The target is the small subunit of exodeoxyribonuclease VII from Helicobacter.

Target sequence: MNKNKKNDNIKSDSFEDHLMIVQQYIEKLGDENITLHQSMEFYKEGMQTLKKAQKMLEDAKIRCQELKAQFDEQVDKKEV

Starting antibody Fv, numbered sequentially along each chain: VH: QVQLQESGPGLVKPSETLSLTCTVSGFSISDYDHHWVRQAPGKGLEWLGVIDRDGDTEYNTPFTSRLTISVDTSKNQFSLKLSSVTAADTAVYYCARGYLKFSPYWGQGTLVTVSS VL: EIVLTQSPDFQSVTPKEKVTITCRASQSVYIFLHWYQQKPDQSPKLLIKHGDSLVSGIPSRFSGSGSGTDFTLTINSLEAEDAATYYCQQTSSYPFTFGQGTKLEIK

In silico complex, binder last:
């Protein structure tokens, strides 16, 4: 998938920000005083945030594959 | 460009259902959480509820029996229905887009008056 | 339900001075505390997210600090356009709640 069109309404949402939020939910799940309903809420919110971070990693993986192909093409041209 | 716009009747009779629609543009509605917030004249902000990216809803406690929030992805709209309204439901109603638990994008708001 | 108590309720301030507004939560909200500005007849405008992160496009005279239960919004050199009502909001757990608001006006 070509990632040339960015979602310009997502500003300052870095991969690190998503991990920070996940870490906050892990801390919340460790609170001895939460109810079962709160546990389900915090687990769901943490997982939704982690899912978004995983998509960011997959997009980065795709970009690396594209760059490697470009690099290999340049190396091949140099040999001739 | 991200935009949200509330629409619906400005006047609703007591005991009837208040129905509002938020039309969105500039983003995929299924990628974000969608909130309703209201503000009675001269009063503070009151969070009403949310429909999240998975279609799950959460409502503020006083509204759990009267409030329904829904999304129509084909129309890029999400909606609010508040049943059995009284004069206490007179307020400016805002829609807002949420992500990572904050809301940088809001509609302009629409005043709904509950009066006979 | 998490109650947010802002202080002060109202403040009249001379331009160029530093303004500090506080928000105290009835229980920990971790970093899930956000600050909004609202001018008359306008929608709320997000200033600070997650306690201390300045939103893109917001002037650097605004800053936030705190985590857990005690949060502060600071306006370092007040300008006339900053006359508004300021709200904190917690999104740590449902239902989401707002503070009662702090109205700033210019002397």

All structures and binding outcomes here are computed predictions, not measurements.

Problem: True or false: changing heavy-chain arginine 53 to tyrosine weakens binding.

Solution: False; predicted binding barely shifts, and the starting design remains the running best. In CDR-H2, Arg53 only grazes target Gln48, whereas tyrosine rests against Gln48 and Lys52. Added contact need not bring an advantage.

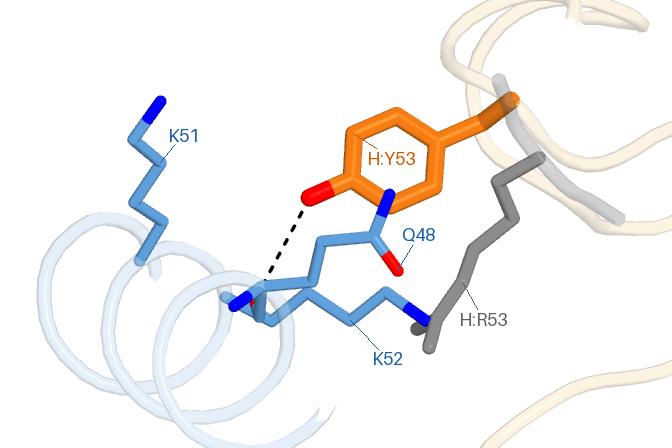
Heavy-chain arginine 53 to tyrosine, with the old side chain gray, the new one orange, and target Gln48, Lys51 and Lys52 blue. Here and below, any dashes link polar atoms that lie close in one sampled model; some don't hold up in repeat predictions, and the text doesn't count them.

Problem: Does changing heavy-chain tyrosine 105 to phenylalanine undermine the running best?

Solution: No, the variant is predicted to keep pace, and tyrosine stays. Neither ring at this CDR-H3 position touches the target steadily, so the hydroxyl seems dispensable here.

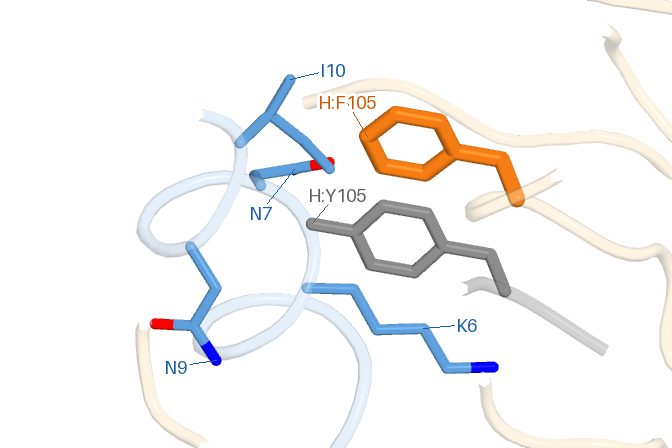
Heavy-chain tyrosine 105 to phenylalanine, with target Asn7, Asn9 and Ile10.

Problem: Tell me whether changing light-chain phenylalanine 32 to arginine affects binding.

Solution: It seems to: predicted binding weakens sharply. Phe32 in CDR-L1 lies against target Ile21, Gln24, Tyr25 and Lys28, while the arginine variant cannot be placed reliably. A flexible, positive side chain probably suits this partly hydrophobic helix face poorly, especially beside a lysine.

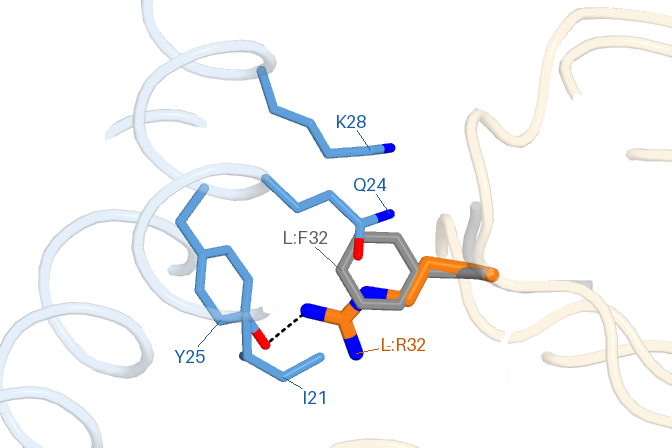
Light-chain phenylalanine 32 to arginine, with target Ile21, Gln24, Tyr25 and Lys28.

Problem: What would you expect changing heavy-chain aspartate 54 to serine to do to binding, if anything?

Solution: It is predicted to strengthen it, and this variant becomes the running best. Both CDR-H2 side chains hydrogen-bond to target Gln48, though heavy-chain Tyr99 now loses contact with target Lys52. Serine may help by keeping the bond while removing negative charge from a loop near target Glu45.

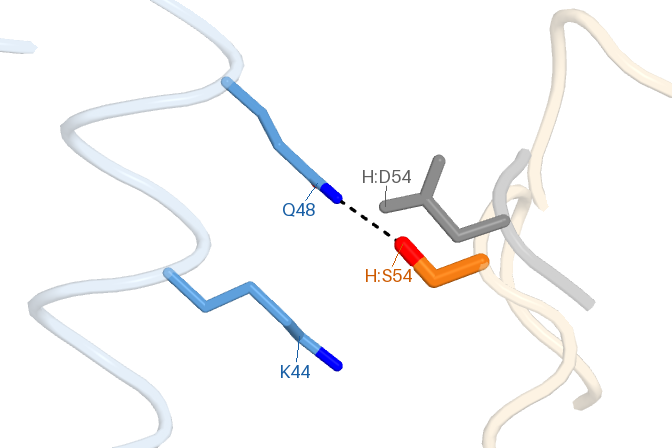
Heavy-chain aspartate 54 to serine, with target Lys44 and Gln48.

Problem: The claim is that changing heavy-chain tyrosine 99 to threonine beats the running best. Agree or disagree?

Solution: Disagree; predicted binding is far worse. Tyr99 in CDR-H3 packs against target Asp13 and His18 and hydrogen-bonds to the histidine. With threonine, no dependable binding arrangement emerges, perhaps because its short, branched side chain cannot span the gap.

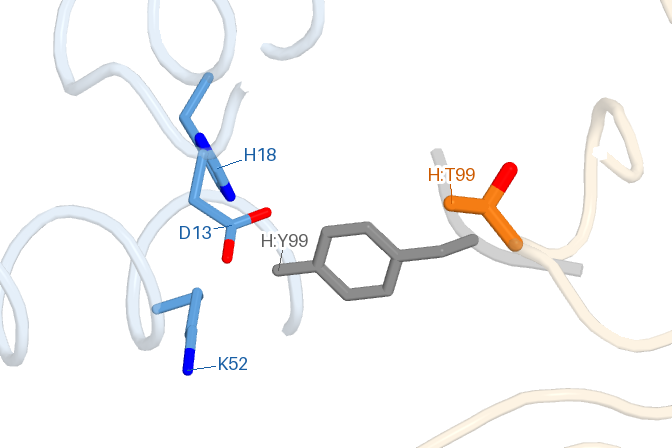
Heavy-chain tyrosine 99 to threonine, overlaid on the earlier design's pose, with target Asp13, His18 and Lys52.

Problem: Is the effect on affinity of changing light-chain tyrosine 30 to histidine positive, negative, or null?

Solution: About null in the prediction, so tyrosine stays. Both CDR-L1 residues lean on target Glu27 and Lys28 and hydrogen-bond to Asp31. One flat, polar ring apparently stands in for the other.

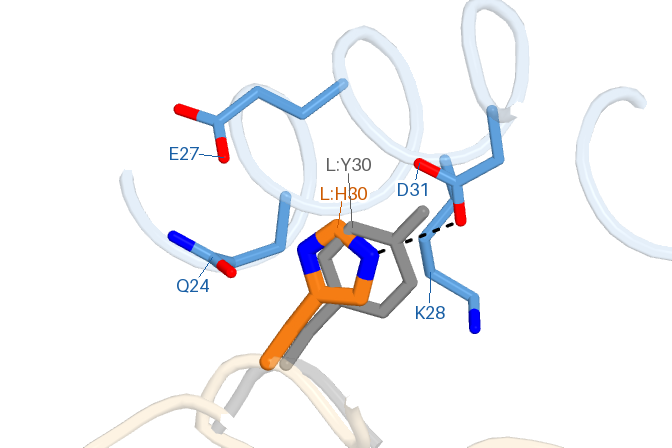
Light-chain tyrosine 30 to histidine, with target Glu27, Lys28 and Asp31.

Problem: True or false: changing light-chain phenylalanine 32 to glutamine makes a weaker binder.

Solution: True, it is predicted to be much weaker. The ring's packing against target Ile21, Gln24, Tyr25 and Lys28 gives way to an uncertain placement. Since neutral glutamine fares badly too, losing the ring probably matters beyond any charge that arginine brings.

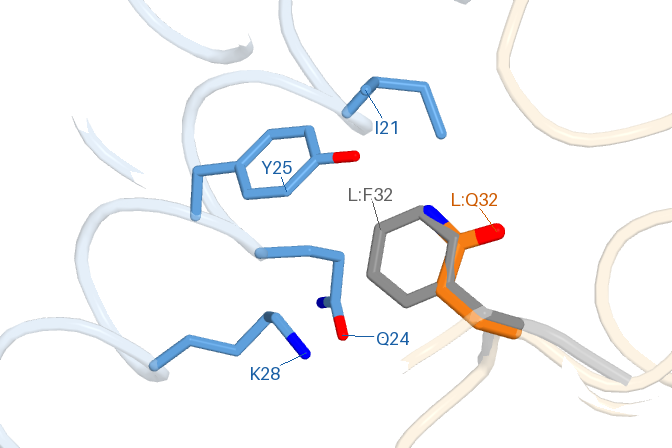
Light-chain phenylalanine 32 to glutamine, overlaid on the earlier design's pose, with target Ile21, Gln24, Tyr25 and Lys28.

Problem: Does changing light-chain tyrosine 30 to isoleucine undermine what the running best does well?

Solution: Yes, predicted binding suffers severely. Tyrosine contacts target Glu27, Lys28 and Asp31, but the isoleucine variant has no trustworthy modelled fit. Taken with the histidine trial, this suggests a need for a flat ring, a hydrogen bond, or both.

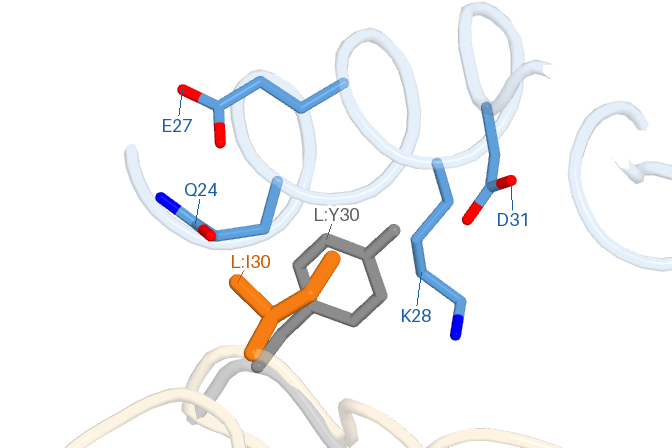
Light-chain tyrosine 30 to isoleucine, with target Glu27, Lys28 and Asp31.

Problem: Tell me whether changing heavy-chain isoleucine 29 to valine affects binding.

Solution: It seems to: computed binding weakens. Neither CDR-H1 residue has lasting contact with the target, and heavy-chain Tyr99 even regains its packing against target Lys52. The contacts do not explain this loss.

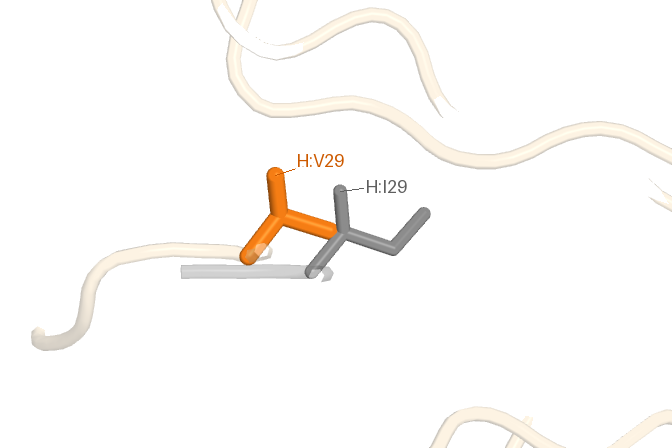
Heavy-chain isoleucine 29 to valine, with no target residue close enough to draw.

Problem: Kindly say what you would expect from changing light-chain serine 93 to tryptophan.

Solution: Stronger binding is predicted, and the change joins heavy-chain Ser54 in the running best. Ser93 in CDR-L3 merely brushes target Lys28, Gln38 and Phe42, whereas tryptophan settles against Ile34, Gln38 and Phe42. Its broad ring likely covers hydrophobic surface that serine leaves exposed.

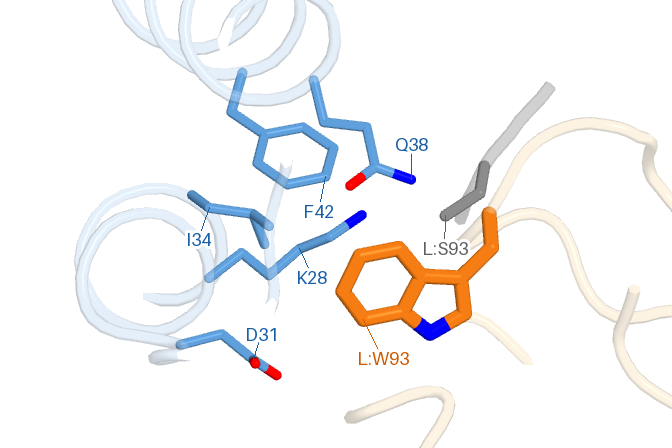
Light-chain serine 93 to tryptophan, with target Ile34, Gln38 and Phe42.

Problem: The claim is that changing heavy-chain aspartate 56 to tyrosine gives a better binder. Agree or disagree?

Solution: Disagree; it is predicted to bind worse. Asp56 in CDR-H2 forms a salt bridge with target Lys44, and tyrosine only lies against that lysine. Packing appears to be a poor trade for the charge pair.

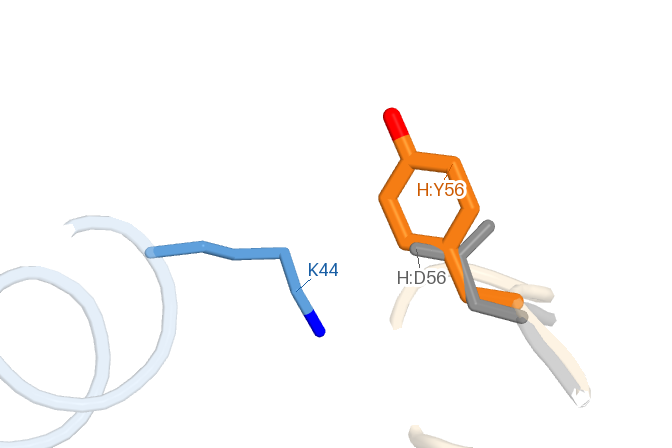
Heavy-chain aspartate 56 to tyrosine, with target Lys44.

Problem: Is the effect on affinity of changing light-chain tryptophan 93 to arginine positive, negative, or null?

Solution: Strongly negative, as modelled. Arginine exchanges the packing against target Ile34, Gln38 and Phe42 for a salt bridge with Asp31, and heavy-chain Leu100 loses contact with target Ile21. Here a charge pair seems unable to replace a large nonpolar surface.

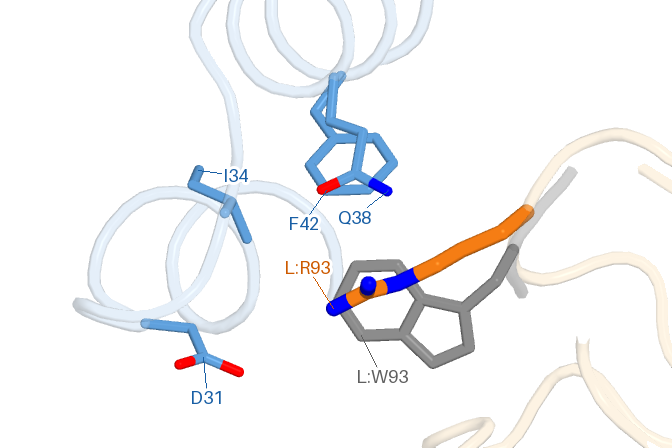
Light-chain tryptophan 93 to arginine, with target Asp31, Ile34, Gln38 and Phe42.

Problem: True or false: changing heavy-chain lysine 101 to asparagine weakens binding.

Solution: True, predicted binding weakens. Lys101 in CDR-H3 lies along target Glu45 and forms a salt bridge with it, while asparagine hydrogen-bonds to target Tyr25 instead. Heavy-chain Asp52 also ends up near the like-charged target Glu41. This acidic patch probably favors a positive partner.

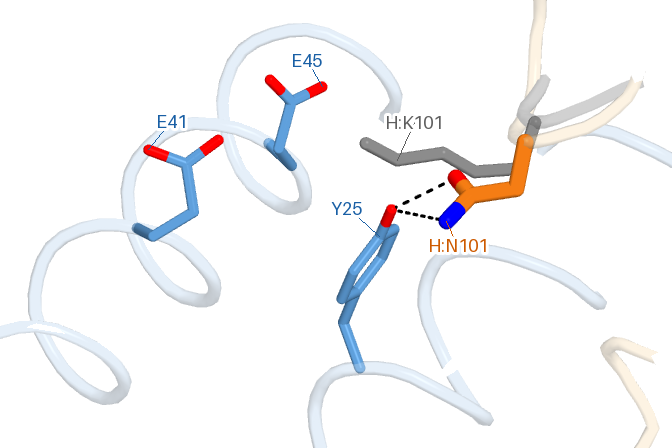
Heavy-chain lysine 101 to asparagine, with target Tyr25, Glu41 and Glu45.

Problem: Does changing heavy-chain tyrosine 99 to asparagine undermine the running best?

Solution: Yes, expected affinity falls. Asparagine hydrogen-bonds to target Asp13 but gives up the ring's packing and its bond to target His18. Elsewhere, heavy-chain Tyr105 bonds to the backbone of target Ile10, and heavy-chain Arg53 nears the similarly positive target Lys52. As with threonine, a small polar residue seems unable to do the ring's job.

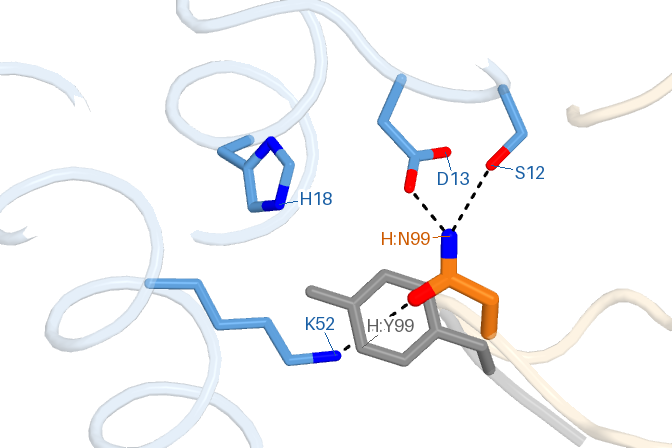
Heavy-chain tyrosine 99 to asparagine, with target Asp13, His18 and Lys52.

Problem: Tell me whether changing heavy-chain phenylalanine 102 to alanine affects binding.

Solution: It seems to: predicted binding improves, and the running best takes this change. Phe102 in CDR-H3 only skims target Asp13, and alanine makes no steady contact. Heavy-chain Tyr105 now packs against target Ile10, and light-chain Ser56 hydrogen-bonds to the backbone of target Lys11. In exchange, light-chain Tyr30 loses its bond to target Asp31, light-chain Trp93 leaves target Ile34, and heavy-chain Asp52 approaches target Glu41. Removing bulk may let the target settle more favorably overall.

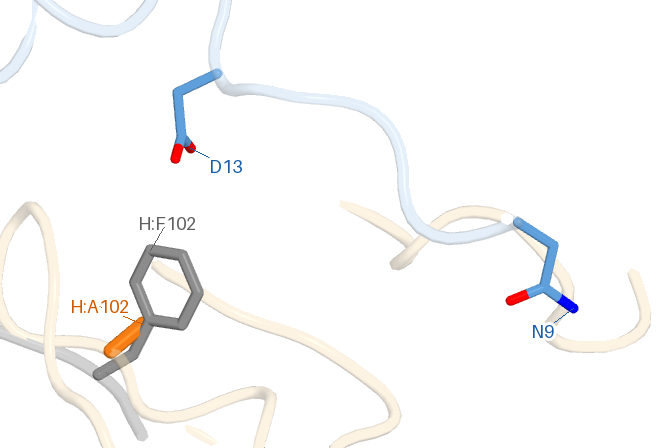
Heavy-chain phenylalanine 102 to alanine, with target Asn9 and Asp13.

Problem: What would you expect changing light-chain lysine 49 to histidine to do to binding, if anything?

Solution: It is predicted to weaken it greatly. This framework lysine forms a salt bridge with target Asp13, whereas the shorter, mostly neutral histidine just brushes target Asp17. Heavy-chain Leu100 loses target Asp13 and Asp17, and heavy-chain Tyr105 loses target Ile10. Contacts gained with target Asp31, Ile34 and Glu41 do not compensate, suggesting that the bridge anchors this end of the interface.

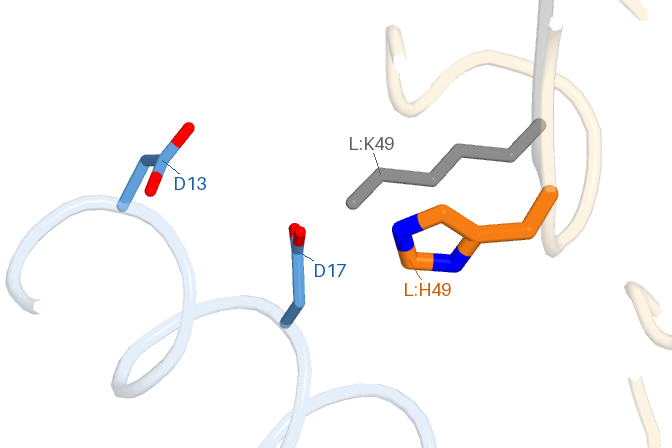
Light-chain lysine 49 to histidine, with target Asp13 and Asp17.

Problem: The claim is that changing heavy-chain leucine 100 to glutamine improves on the running best. Agree or disagree?

Solution: Disagree; modelled binding is worse. Leu100 in CDR-H3 nestles among target Asp13, Asp17, His18 and Ile21, while glutamine hydrogen-bonds to Thr49 instead. Other binder residues gain contacts with target Asp31 and Glu41 but lose packing against Ile10, His18 and Met20. The site seems to prefer nonpolar filling.

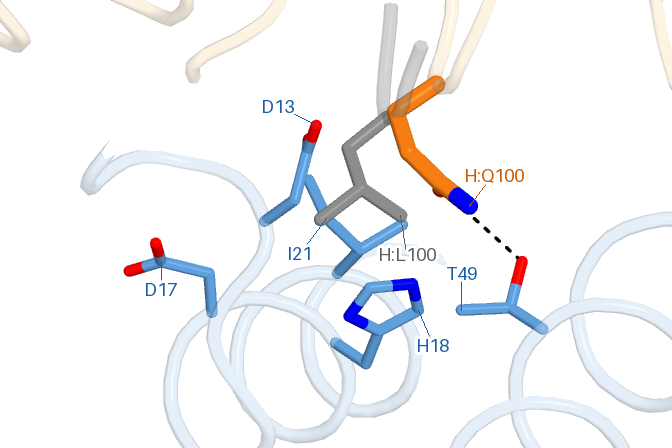
Heavy-chain leucine 100 to glutamine, with target Asp13, Asp17, His18, Ile21 and Thr49.

The overall best design carries heavy-chain aspartate 54 to serine, light-chain serine 93 to tryptophan and heavy-chain phenylalanine 102 to alanine. It is predicted to bind far better than the start, with a confidently modelled interface.

Final sequence: VH: QVQLQESGPGLVKPSETLSLTCTVSGFSISDYDHHWVRQAPGKGLEWLGVIDRSGDTEYNTPFTSRLTISVDTSKNQFSLKLSSVTAADTAVYYCARGYLKASPYWGQGTLVTVSS VL: EIVLTQSPDFQSVTPKEKVTITCRASQSVYIFLHWYQQKPDQSPKLLIKHGDSLVSGIPSRFSGSGSGTDFTLTINSLEAEDAATYYCQQTSWYPFTFGQGTKLEIK

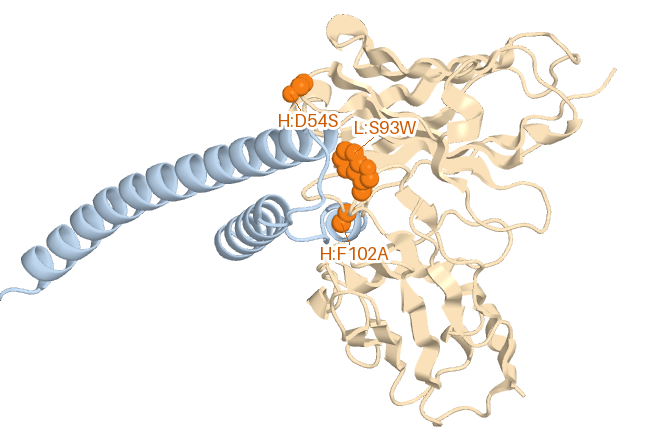
The final complex, with the target pale blue, the binder pale orange and side chains that differ from the start as orange spheres.

Against this target, the predictions favor rings laid on its helices: light-chain Phe32 on target Ile21 and Tyr25, light-chain Trp93 on target Gln38 and Phe42, heavy-chain Tyr99 on target His18, and tyrosine or histidine at light-chain position 30 beside target Glu27 and Lys28. Heavy-chain Leu100 adds nonpolar packing near target Ile21.

They also favor matched charges: light-chain Lys49 with target Asp13, heavy-chain Asp56 with target Lys44, and heavy-chain Lys101 with target Glu45. Elsewhere in the heavy chain, they prefer a small, neutral hydrogen-bonding residue at 54, little bulk at 102 and isoleucine over valine at 29. They advise against giving up these salt bridges or replacing the key rings and leucine with nonaromatic polar side chains, even when the replacement finds a new bond of its own.